# Side-chain swaps in an antibody Fv against a Corynebacterium HTH3-family protein

The target was a putative HTH3-family transcriptional regulator from Corynebacterium.

Target sequence: MTLTSPTTTDHNQDDNADSVIIPAPHPGEILKLGFLEPLAITQYRLAKDLGVSESQISRLVRGQIGLSASLAVRLAAYFGNSAEFWVGIQESHDLFHARQNTDISNIPS

Starting antibody Fv, numbered sequentially along each chain: VH: EVTLKESGPALVKPTQTLTLTCTFSGFSLSEWVSNVGWIRQPPGKALEWLANIAPLDEKLYNPSLKNRLTISKDTSKNQVVLTMTNMDPVDTATYYCARRLPGAFKVWGQGTMVTVSS VL: DIQMTQSPSSLSASVGDRVTITCLASEDILGFLAWYQQKPGKAPKLLIYAADKLESGVPSRFSGSGSGTDYTLTISSLQPEDFATYYCQQLLESPFTFGGGTKVEIK

All structures and binding effects described here were computed, and none was measured.

1. The swap N35Y replaced a heavy-chain CDR-H1 asparagine that hydrogen-bonded to the backbone of target F79 and G80. Predicted affinity stayed level with that of the starting design, which remained the reference. The tyrosine lay against F79, heavy-chain G103 gained a backbone hydrogen bond with target Y78, and light-chain F32 reached target R74, while heavy-chain L56 left target F35. The new contacts may have offset the lost ones.

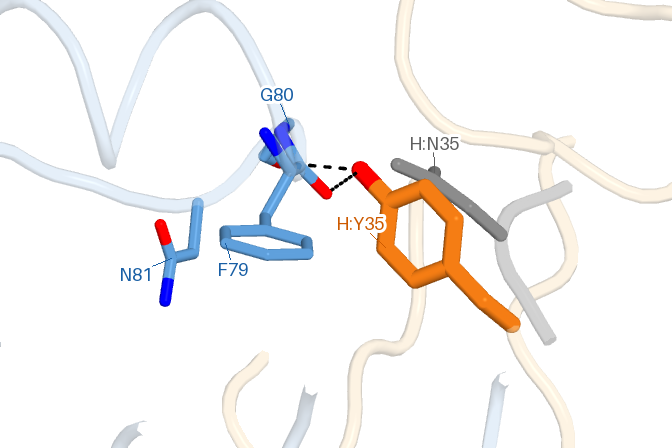
Heavy-chain N35Y near target F79, G80 and N81, with the old side chain gray, the new one orange and the target residues blue. These views use one predicted model apiece and draw its polar contacts as dashes; the description keeps to bonds found in a majority of the models.

2. Heavy-chain G103L put a leucine in CDR-H3, where glycine had just brushed target Y78. The mutant was predicted to bind far worse and was set aside. It could not be placed reliably on the target, so its contacts were unknown. Plausibly the loop needed the small size or backbone freedom of glycine.

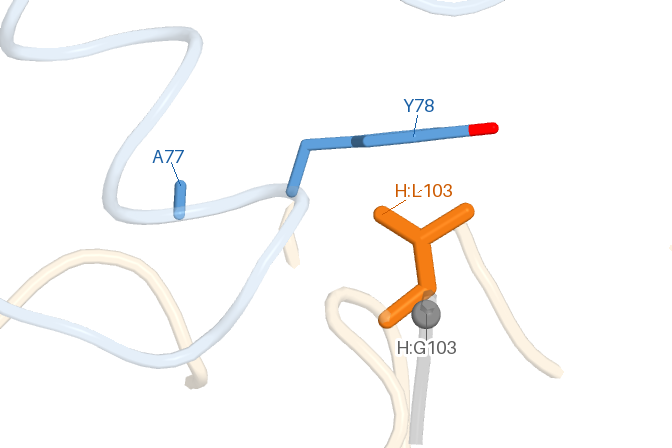
Heavy-chain G103L laid onto the reference pose, beside target A77 and Y78.

3. In CDR-H3, heavy-chain R100K exchanged an arginine that hydrogen-bonded to the backbone of target A77 and rested on G80. Predicted affinity hardly moved, and arginine was retained. Lysine kept the G80 contact without the hydrogen bond, suggesting that this bond mattered little while a long, positive side chain filled the site.

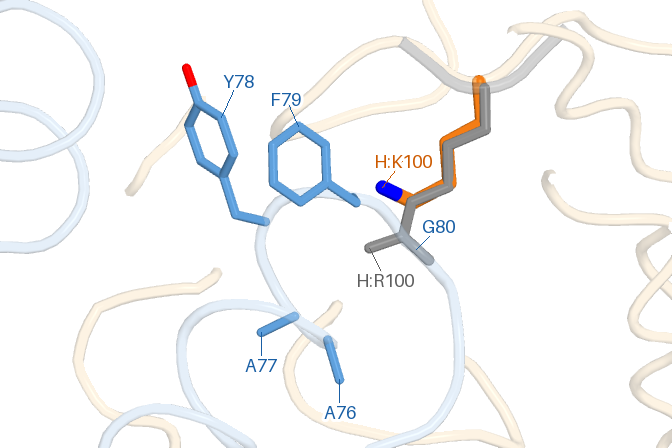
Heavy-chain R100K with the target stretch from A76 to G80.

4. Light-chain F32H changed the CDR-L1 ring that sat against target A77. This mutant was predicted to bind about as well as the reference and did not replace it. Histidine still met A77, although heavy-chain L56 lost contact with target F35. A smaller, more polar ring apparently supplied a similar flat surface.

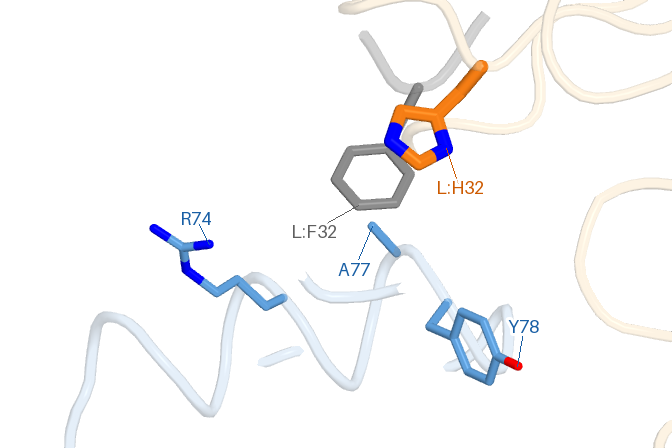
Light-chain F32H beside target R74, A77 and Y78.

5. Heavy-chain E58F removed a CDR-H2 glutamate that hydrogen-bonded to the backbone and side chain of target S82 and touched F85. Predicted binding was essentially unchanged, so the reference stood. The pose shifted, with phenylalanine lying on target N81 and S82. Heavy-chain W32, P102 and G103 gained contacts with target F35, F79 and Y78 respectively, while heavy-chain A54 left target N81 and heavy-chain L56 left target F35. The rearrangement probably compensated for the missing glutamate bonds.

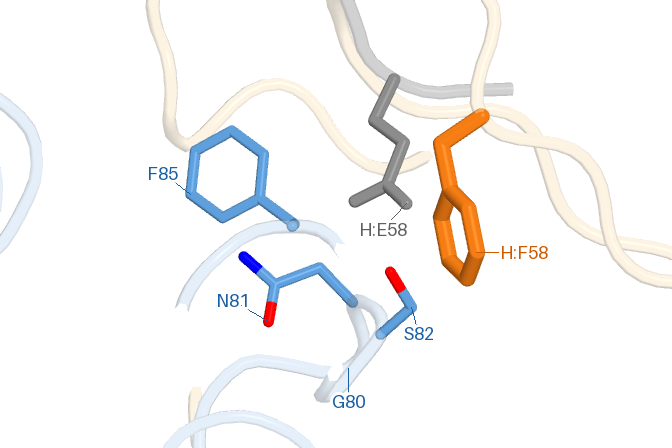
Heavy-chain E58F with target G80, N81, S82 and F85.

6. Heavy-chain V33L lengthened a CDR-H1 side chain that rested on P38 in a target helix. Predicted affinity rose, and the mutant became the reference. Leucine covered both P38 and L39 of the target. Heavy-chain P102 gained target I41 and F79, and heavy-chain G103 formed a backbone hydrogen bond with target Y78, although heavy-chain L56 and E58 lost their packing against target F35 and F85 respectively. The longer side chain likely filled this hydrophobic patch more fully and helped seat CDR-H3.

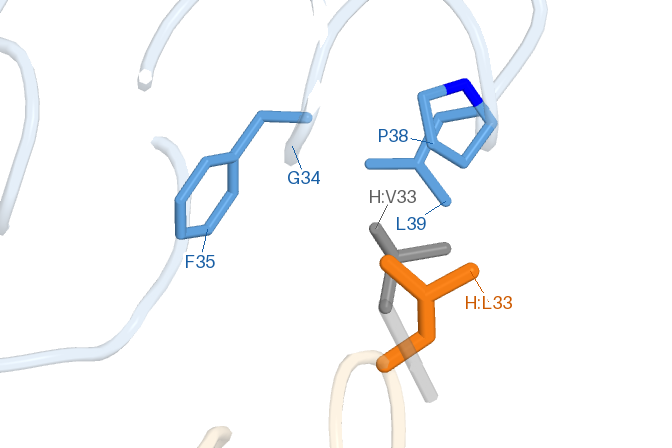
Heavy-chain V33L against target G34, F35, P38 and L39.

7. Light-chain F32Y added a hydroxyl to the CDR-L1 ring, which in the new reference lay among target L50, R74, A77 and Y78. The mutant was predicted to bind worse and was dropped. Tyrosine touched only A77, and heavy-chain P102 lost target I41. The site may have been too snug for a longer ring with a polar tip.

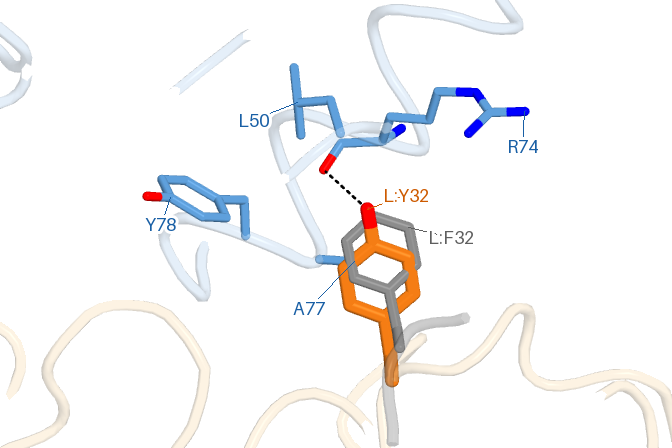
Light-chain F32Y among target L50, R74, A77 and Y78.

8. Heavy-chain W32K put lysine in place of a CDR-H1 tryptophan that touched target L3 in the reference, and target L33 and G34 in the starting design. Predicted affinity fell sharply, and tryptophan stayed. No dependable structure of the complex emerged. A flexible, charged chain was presumably a poor substitute for a broad ring among largely nonpolar neighbours.

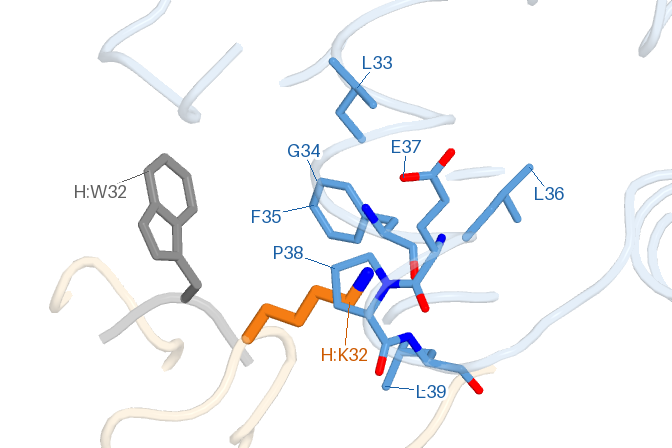
Heavy-chain W32K laid onto the reference pose, with target L33 through L39.

9. With light-chain F32L, a branched aliphatic group replaced the ring that contacted target L50, R74, A77 and Y78. The result was a large fall in predicted affinity, leaving the reference in place. The mutant's position on the target was too uncertain to assign contacts. Since histidine had been tolerated in the starting design, a flat ring seemed to matter more here than hydrophobicity alone.

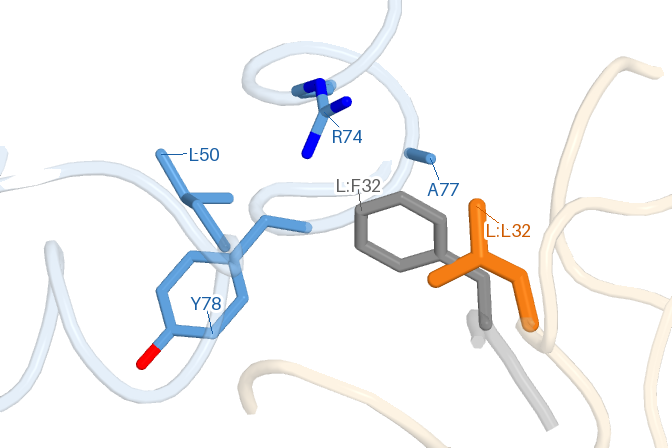
Light-chain F32L with target L50, R74, A77 and Y78.

10. Heavy-chain P102V altered the CDR-H3 proline that nestled among target L39, I41, Y78 and F79. Predicted affinity fell, and the swap was not kept. Valine held only the contact with Y78. Although similar in size, it lacks the ring that restrains proline's backbone, and that restraint probably shaped the loop to fit this hydrophobic cluster.

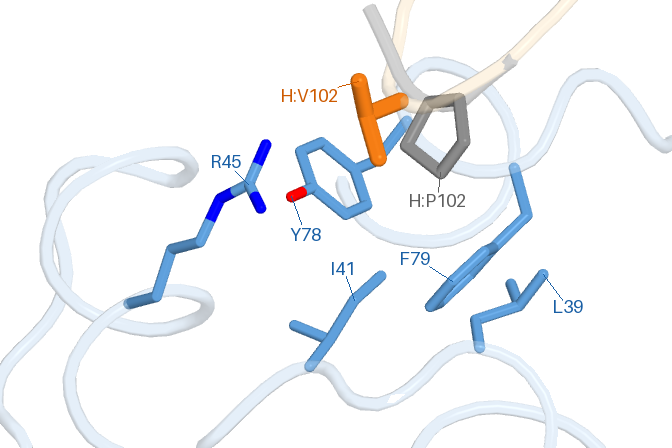
Heavy-chain P102V near target L39, I41, Y78 and F79.

11. Heavy-chain L60V shortened a CDR-H2 residue that only grazed target G80. The mutant was predicted to bind worse than the reference, which was retained. Valine grazed G80 much as leucine had, while heavy-chain A54 lost target N81. These small differences did not clearly explain the result.

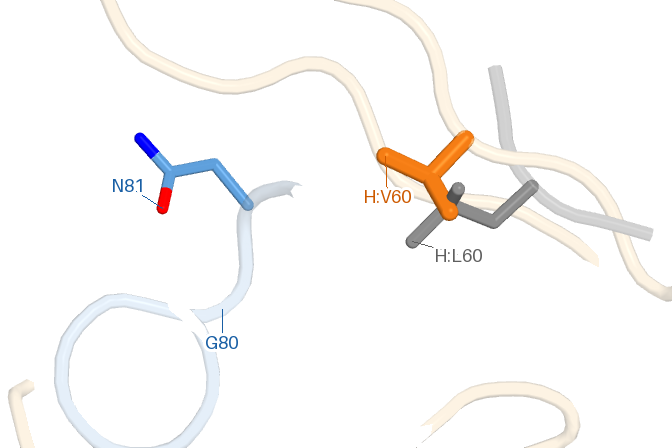
Heavy-chain L60V beside target G80 and N81.

12. Heavy-chain E58R reversed the charge of the CDR-H2 residue that hydrogen-bonded to the backbone and side chain of target S82. Predicted affinity fell steeply, and the mutant was discarded. Its binding geometry could not be established. Because phenylalanine had been tolerated here, loss of the glutamate alone was an unlikely cause, and arginine's positive charge or length was the more probable one.

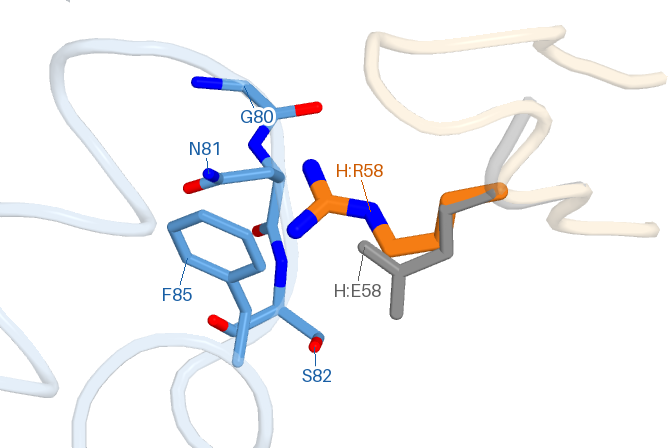
Heavy-chain E58R laid onto the reference pose, near target G80, N81, S82 and F85.

13. In CDR-L2, light-chain K53S replaced a lysine that made only glancing contact with target K48 and D49. The mutant was predicted to bind far better and became the reference, carrying heavy-chain V33L with it. Serine hydrogen-bonded to target R45, K48 and D49. Light-chain A50 settled against D49 and light-chain D52 formed a salt bridge with K48, although heavy-chain A54 lost target N81. The long, positive lysine had probably been repelled by R45 and K48, whereas a small, neutral hydroxyl let the loop approach their helix.

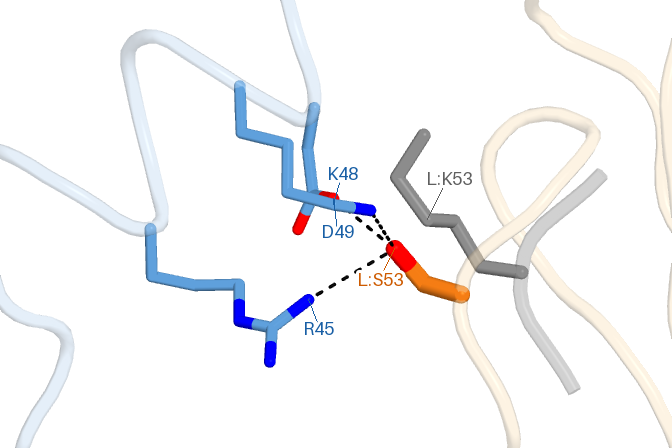
Light-chain K53S with target R45, K48 and D49.

14. Heavy-chain L60F enlarged a CDR-H2 leucine that by then had no consistent contact with the target. Predicted affinity rose, and the swap joined the reference. Phenylalanine lay against N81 and S82 in a target loop. Taken with the decline seen for valine, this suggested that the position rewarded a side chain large enough to span the gap to that loop.

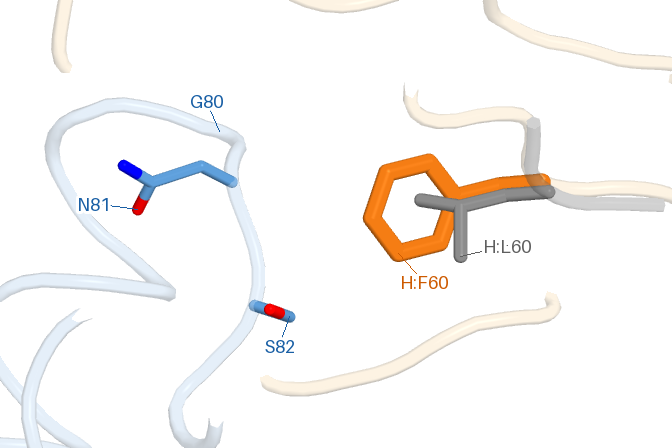
Heavy-chain L60F beside target G80, N81 and S82.

15. Heavy-chain G103L was made in the updated reference, where the CDR-H3 glycine shared a backbone hydrogen bond with target Y78. Predicted affinity fell a long way, so glycine was kept. Leucine preserved that bond and touched target D49 and Y78, and heavy-chain N35 gained a bond to the backbone of target F79. However, packing was lost between heavy-chain E58 and target S82, heavy-chain P102 and target I41, and light-chain A50 and target D49. The added bulk seemed to gain its contacts by displacing others, consistent with mutant 2.

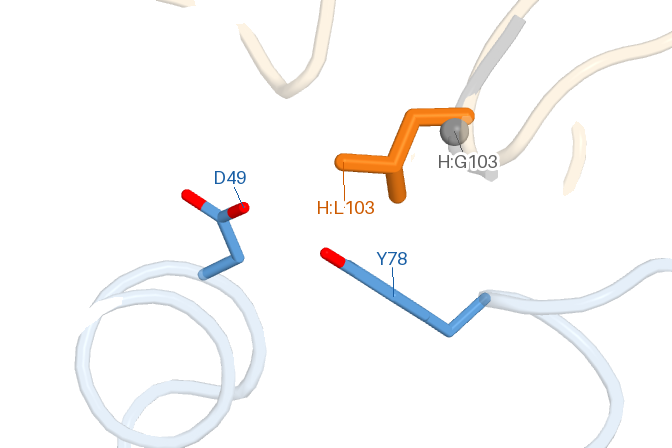
Heavy-chain G103L with target D49 and Y78.

16. Heavy-chain P102I introduced a larger hydrophobic residue where proline contacted target L39, I41, Y78 and F79. This mutant was predicted to bind worse and went no further. Like valine, isoleucine reached only Y78. Its extra carbon did not restore the fit, supporting the idea that proline contributed through its shape.

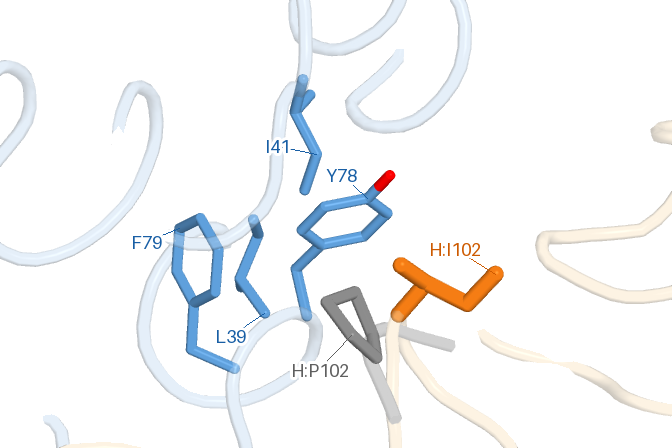
Heavy-chain P102I near target L39, I41, Y78 and F79.

17. Light-chain F32Y was applied to the current reference, whose phenylalanine still lay among target L50, R74, A77 and Y78. The mutant was predicted to bind far worse, and phenylalanine remained. Tyrosine kept all those neighbours and added a hydrogen bond to the R74 backbone, while target R45 traded its bond with light-chain S53 for one with light-chain Y49. The contacts did not account for so large a fall. One possibility was that crowding the hydroxyl or stripping it of water cost more than its bond returned.

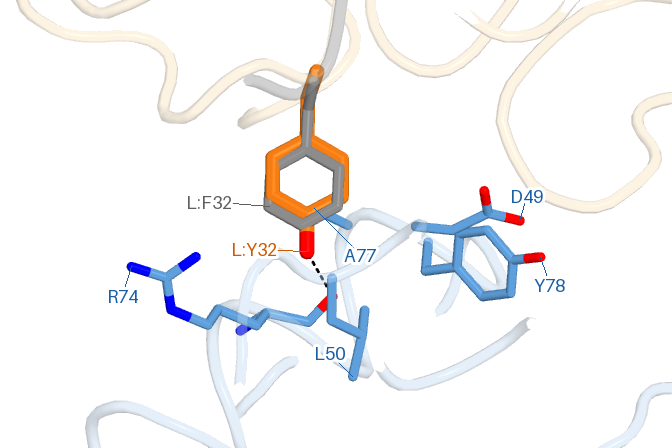
Light-chain F32Y among target D49, L50, R74, A77 and Y78.

18. Heavy-chain L56F placed a ring in CDR-H2, where leucine leaned on target F85. Predicted affinity held steady, and the reference was unchanged. Phenylalanine kept F85 and also reached target T4. That residue lies near the target's N terminus, which may have been too mobile to offer much support.

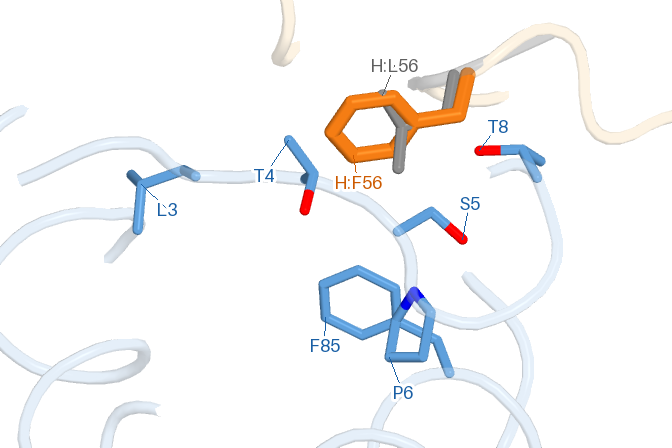
Heavy-chain L56F with target F85 and N-terminal residues including L3 and T4.

The best design overall was mutant 14, which combined heavy-chain V33L and L60F with light-chain K53S. It was predicted to bind far better than the starting design, and its interface was modelled with confidence.

Final sequence: VH: EVTLKESGPALVKPTQTLTLTCTFSGFSLSEWLSNVGWIRQPPGKALEWLANIAPLDEKFYNPSLKNRLTISKDTSKNQVVLTMTNMDPVDTATYYCARRLPGAFKVWGQGTMVTVSS VL: DIQMTQSPSSLSASVGDRVTITCLASEDILGFLAWYQQKPGKAPKLLIYAADSLESGVPSRFSGSGSGTDYTLTISSLQPEDFATYYCQQLLESPFTFGGGTKVEIK

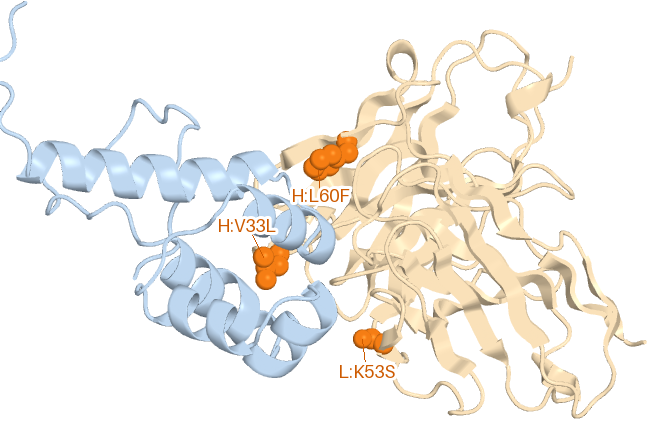
The final complex, with the target pale blue, the binder pale orange and the side chains that differ from the start shown as orange spheres.

The predictions favoured close nonpolar packing on the target surface formed by F35, P38, L39, I41, Y78 and F79. On the heavy chain, this meant tryptophan at 32, leucine rather than valine at 33, and proline at 102, followed by glycine at 103 with its backbone bonded to target Y78. Light-chain position 32 called for a compact, flat ring against target L50, R74, A77 and Y78.

At the charged target patch of R45, K48 and D49, the largest predicted gain came with a small, neutral hydrogen-bonding residue at light-chain 53, beside the salt bridge from light-chain D52. The target loop from G80 to S82 favoured a large aromatic residue at heavy-chain 60. Heavy-chain positions 35, 56, 58 and 100 each accepted an alternative with little predicted effect.

The predictions argued against positive charge at heavy-chain 32 and 58 or light-chain 53, branched replacements for heavy-chain P102, bulk at heavy-chain 103, a shorter side chain at heavy-chain 60, and tyrosine or leucine at light-chain 32. Extra contacts alone did not ensure higher predicted affinity, and the favoured side chains appeared to be those that matched the space and charge of their site.